# Reading the interface of a minibinder for a DUF7344 protein

A phenylalanine projects from a helix of the target, a DUF7344 domain-containing protein from Natrialbaceae. A 65-residue minibinder gathers hydrophobic side chains from its strands and helix around that ring.

Target sequence: MIGHSPEGDVVRYSDSDNQSLEVVFGLLANQRRRYVLMCLIDHSEAIALADLAEDVAVRGNKGAITEISKEKVRTIHTSLYHTHIPKLVEAGAVEYDQDRDLVRTSETSERVQHLLSIAADGEEDR

Starting binder: QTIEEEIFPGAIFTLRPEENGDADEEIVTLTLRYRRLVATIPKVTPSGARELIYIFLKFLEEKNQ

Nothing here has been measured: all structures and effects on binding are computed predictions. Each design makes one replacement in the working design, the best binder so far, and is compared with it.

## Design 1: lysine 58 to arginine

Lys58, on the binder's helix, rests against target Ile118. Is arginine here likely to hurt the interaction?

Yes, binding is predicted to weaken, so lysine stays. The variant cannot be placed reliably on the target, which leaves the cause unclear.

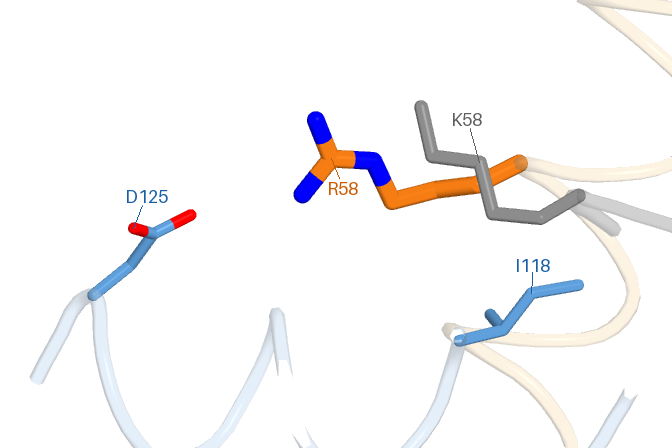
Lysine 58 (gray) to arginine (orange), overlaid on the earlier pose, with target Ile118 and Asp125 (blue). These views use one predicted model apiece and draw its polar contacts as dashes; the description keeps to bonds found in a majority of the models.

## Design 2: valine 38 to arginine

Val38, on the binder's fourth strand, makes a backbone hydrogen bond to target Asn18. Would binding be better or worse with arginine?

Worse, the prediction says, and valine is kept. No dependable bound arrangement emerges to explain why.

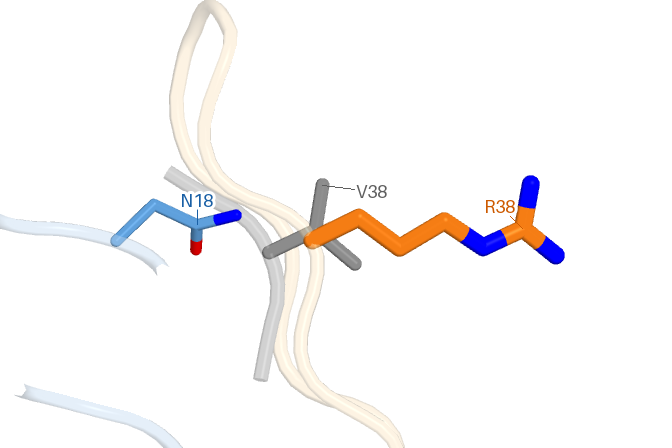
Valine 38 to arginine, overlaid on the earlier pose, with target Asn18.

## Design 3: glutamate 51 to phenylalanine

Glu51, on the binder's helix, forms a salt bridge with target Arg34 but lies near target Glu123. What affinity change is expected with phenylalanine?

A large predicted increase, making this the working design. The binder shifts, and the ring lies against target Arg34 and Ala119. Added packing and relief from repulsion between the glutamates probably outweigh the lost salt bridge.

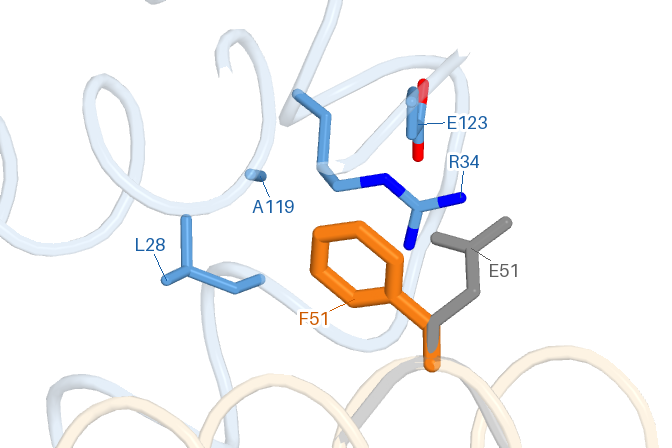
Glutamate 51 to phenylalanine, the old binder overlaid on the new pose, with target Arg34, Ala119 and Glu123.

## Design 4: phenylalanine 59 to tryptophan

Phe59, farther along the binder's helix, contacts target Leu115. Is tryptophan likely to harm binding?

No, predicted binding stays about the same, and phenylalanine remains. The larger ring reaches target Leu21 as well as Leu115, apparently to little benefit.

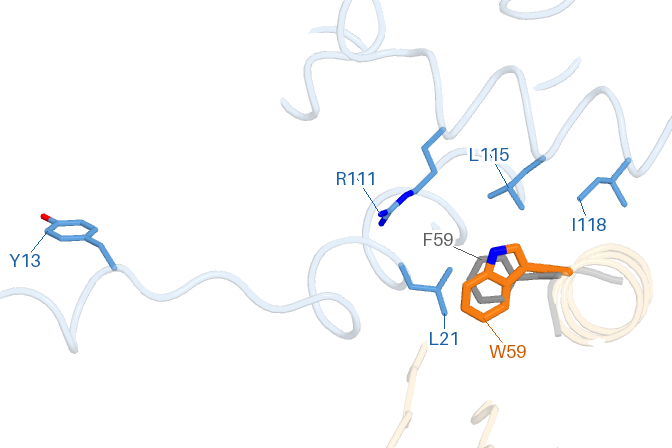
Phenylalanine 59 to tryptophan, with target Leu21, Leu115 and Ile118.

## Design 5: phenylalanine 59 to aspartate

Would the binder do better or worse with aspartate in place of Phe59, against target Leu115?

Neither: modelled binding is similar, and the working design stands. Aspartate still meets that leucine. Tolerance of a small, charged side chain suggests that the ring contributes little.

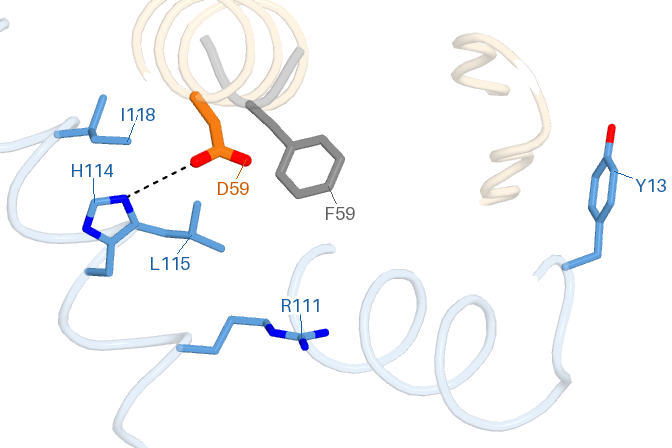
Phenylalanine 59 to aspartate, with target Arg111, His114 and Leu115.

## Design 6: leucine 52 to methionine

Leu52, on the binder's helix, nestles among target Phe25, Leu28 and Ala29. How is affinity expected to change with methionine?

It is predicted to fall sharply, so leucine stays. Methionine meets the same residues, but the binder shifts. Its Ile41 picks up target Gly26 and its Phe51 target Glu123, while its Val44 leaves target Ala29. Leucine's branched shape may seat the binder in a way a flexible chain cannot.

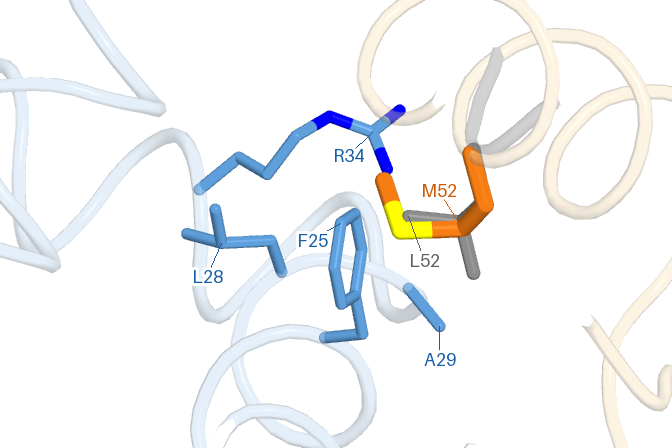
Leucine 52 to methionine, the old binder overlaid on the new pose, with target Phe25, Leu28 and Ala29.

## Design 7: leucine 52 to alanine

Is trimming binder Leu52 to alanine, beside target Phe25, Leu28 and Ala29, likely to hurt?

Yes, predicted binding weakens, and leucine is retained. Alanine only grazes target Phe25 and Ala29, and binder Val44 again loses the latter. A methyl group seems too small to fill this space.

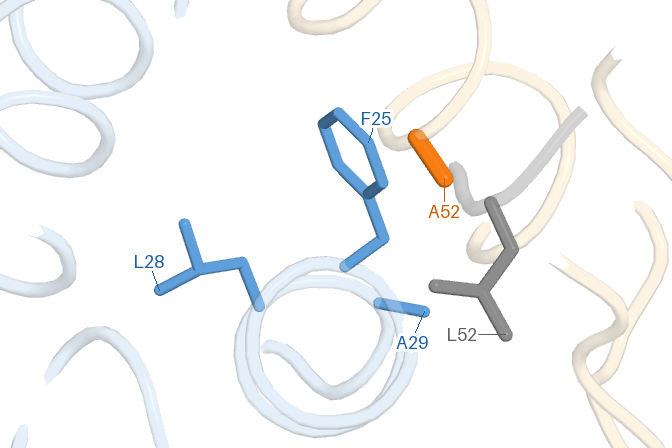
Leucine 52 to alanine, with target Phe25, Leu28 and Ala29.

## Design 8: threonine 40 to alanine

Thr40, on the binder's fourth strand, has a backbone hydrogen bond to target Glu22. Would the binder grip more or less tightly with alanine in its place?

Far less tightly, by the prediction, so threonine stays. The variant's placement is too uncertain to supply an explanation, though alanine's weaker preference for strands could matter.

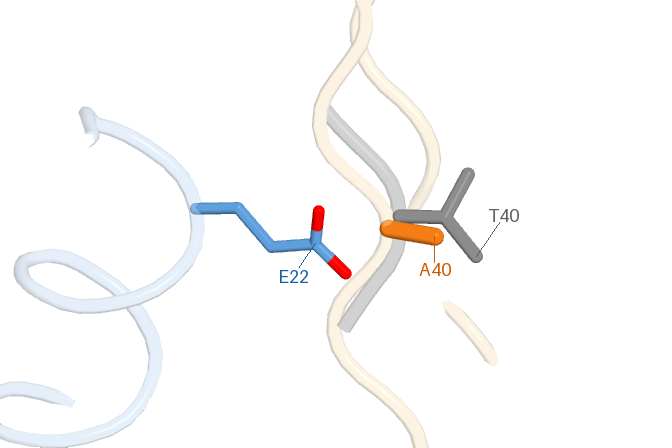
Threonine 40 to alanine, with target Glu22.

## Design 9: phenylalanine 59 to proline

What affinity change is expected when proline replaces binder Phe59, which touches target Leu115?

A large predicted decrease, and the replacement is dropped. No trustworthy bound structure results. Proline lacks the backbone hydrogen that a helix relies on, so it probably disrupts a position that accepts both tryptophan and aspartate.

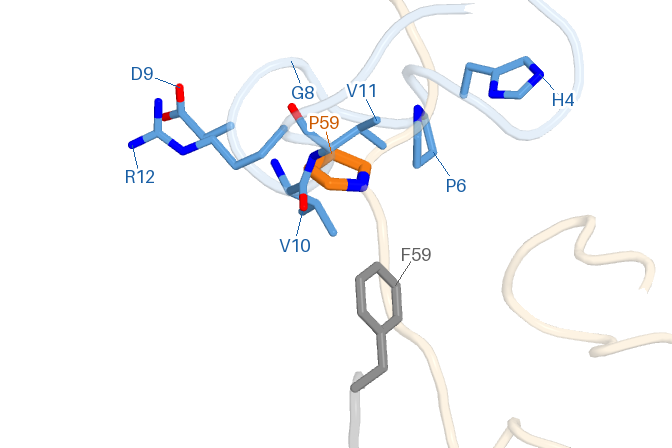
Phenylalanine 59 to proline, overlaid on the earlier pose, with target residues including Asp9, Val10 and Val11.

## Design 10: alanine 39 to isoleucine

Ala39, on the binder's fourth strand, only brushes target Leu21 and Glu22. Is isoleucine likely to hurt the interaction?

No, it is predicted to help, and it joins the working design. Isoleucine presses against both residues and reaches target Phe25. It probably fills spare room, and its branched side chain suits a strand.

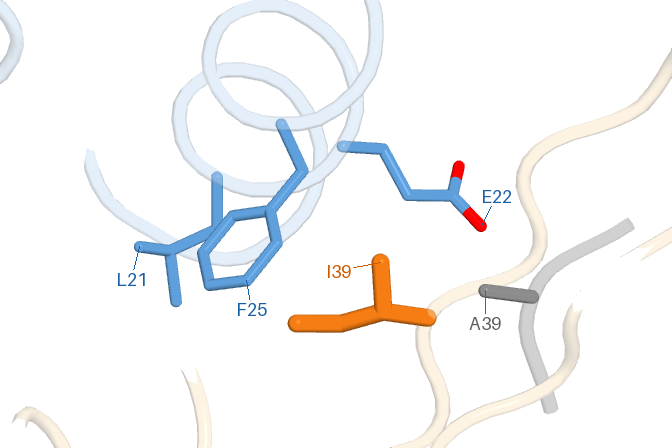
Alanine 39 to isoleucine, with target Leu21, Glu22 and Phe25.

## Design 11: phenylalanine 56 to methionine

Phe56, on the binder's helix, meets target Phe25. Would the binder hold better or worse with methionine?

Worse, as modelled, so phenylalanine stays. Methionine keeps the contact, and binder Ile41, Ile55 and Phe59 gain target Gly26, Leu28 and Phe25, respectively. However, binder Leu32 loses target Phe25, and binder Val44 loses target Ala29. A rigid ring may organize this cluster better.

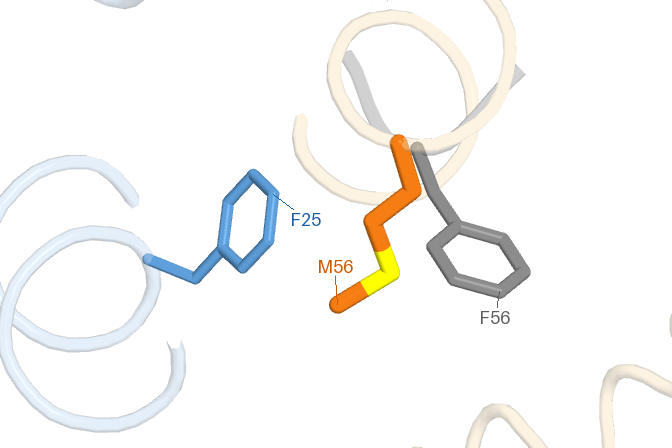
Phenylalanine 56 to methionine, with target Phe25.

## Design 12: lysine 58 to methionine

Binder Lys58 leans on target Ile118. What should happen to affinity with methionine?

A steep drop is predicted, and lysine remains. Methionine still touches target Ile118, but binder Ile55 loses that residue and binder Tyr54 loses target Gly122. Since arginine also fares worse, lysine's slender chain and compact charged tip may both matter.

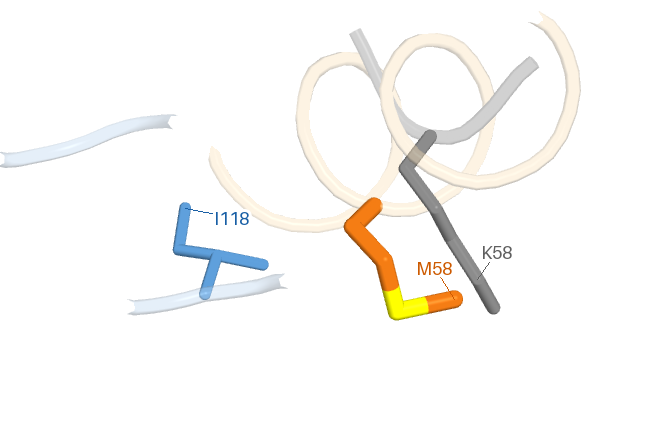
Lysine 58 to methionine, with target Ile118.

## Design 13: phenylalanine 51 to methionine

Binder Phe51 now contacts target Arg34, Ala119 and Glu123. Is methionine likely to weaken binding?

No, predicted binding improves, and Met51 enters the working design. It keeps those contacts and adds target Gly122. Binder Ile55 gains target Leu28, although binder Val44 loses target Ala29. This spot seems to favor nonpolar side chains, with a flexible one fitting more closely than a ring.

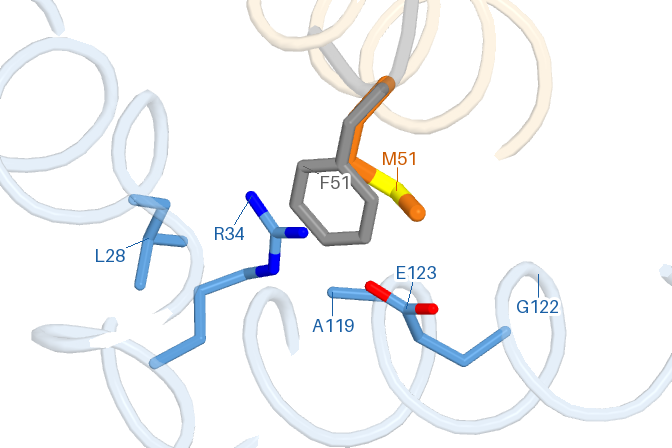
Phenylalanine 51 to methionine, with target Arg34, Ala119, Gly122 and Glu123.

## Design 14: phenylalanine 59 to isoleucine

Binder Phe59 now lies against target Leu21 and Leu115. Would the binder bind better or worse with isoleucine?

Neither, according to the prediction, so phenylalanine is kept. Isoleucine only skims target Phe25, Leu115 and Ile118. Binder Ile55 loses target Leu28 and Leu115, and binder Phe56 loses target Phe25. The contacts do not explain why these losses cost so little.

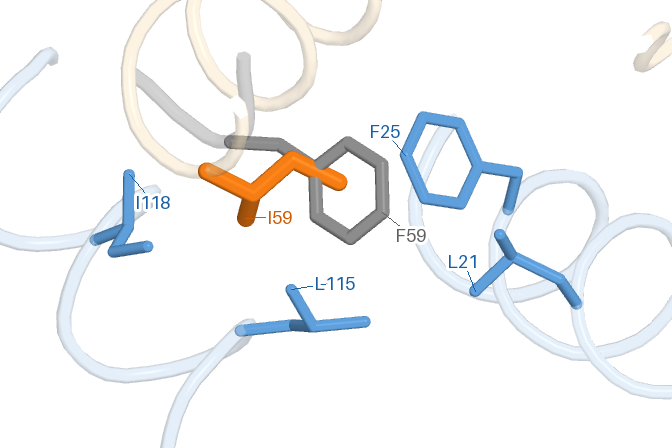
Phenylalanine 59 to isoleucine, with target Leu21, Phe25, Leu115 and Ile118.

## Design 15: leucine 32 to tyrosine

Leu32, on the binder's third strand, touches target Phe25. What is the expected affinity change with tyrosine?

A large computed decrease, so leucine stays. Tyrosine finds no lasting contact with the target, perhaps because its long, polar-tipped ring cannot fit where leucine does.

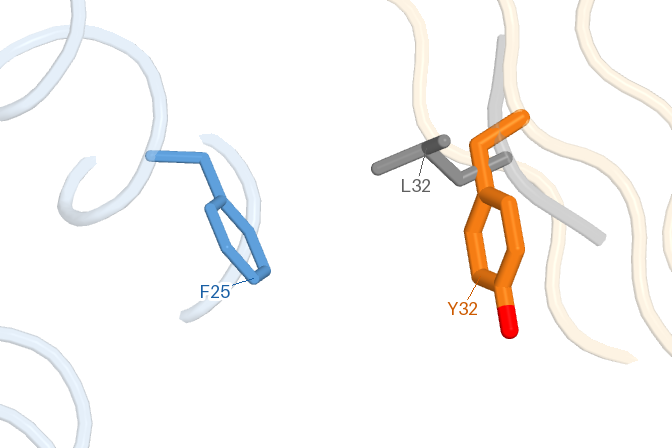
Leucine 32 to tyrosine, with target Phe25.

## Design 16: isoleucine 55 to phenylalanine

Ile55, on the binder's helix, spans target Phe25, Leu28, Leu115, Ile118 and Ala119. Is phenylalanine likely to hurt?

Yes, predicted binding is much weaker, and isoleucine is retained. The ring gains target Arg34 but gives up Leu115 and Ile118, while binder Met51 loses target Arg34, Ala119 and Glu123. The extra bulk probably crowds out the neighboring methionine.

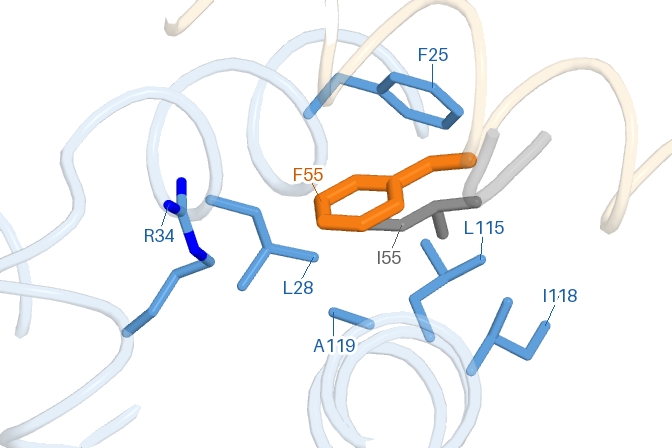
Isoleucine 55 to phenylalanine, with target Phe25, Arg34, Leu115, Ile118 and Ala119.

## What this target wants from a binder

Design 13 is the best overall, predicted to bind far better than the start. It carries two replacements: alanine 39 to isoleucine and glutamate 51 to methionine.

Final binder: QTIEEEIFPGAIFTLRPEENGDADEEIVTLTLRYRRLVITIPKVTPSGARMLIYIFLKFLEEKNQ

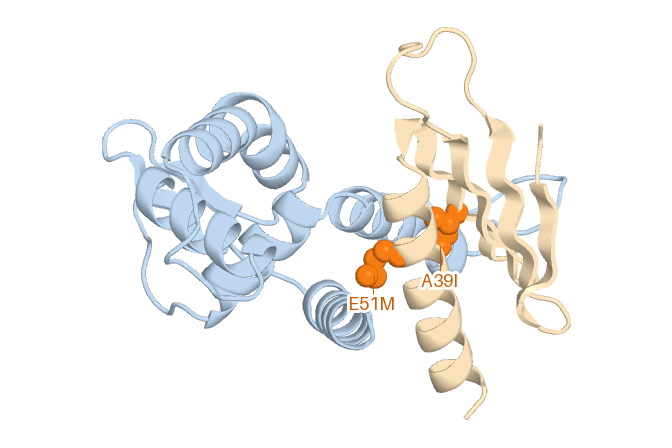
The final complex, with the target pale blue, the binder pale orange, and binder Ile39 and Met51 as orange spheres.

The predictions favor a snug hydrophobic enclosure of target Phe25 by binder Leu32, Ile39, Leu52, Ile55 and Phe56, along with the untested Ile41. Shape appears to count: isoleucine improves on alanine at 39, but aromatic rings at 32 or 55, methionine at 52 or 56, and alanine at 52 are all disfavored.

Beside target Arg34 and Glu123, the predictions favor a nonpolar side chain at binder position 51, preferably methionine, even at the cost of a salt bridge. They also favor keeping binder Val38, Thr40 and Lys58. Binder position 59 accepts varied side chains, but proline is best avoided there.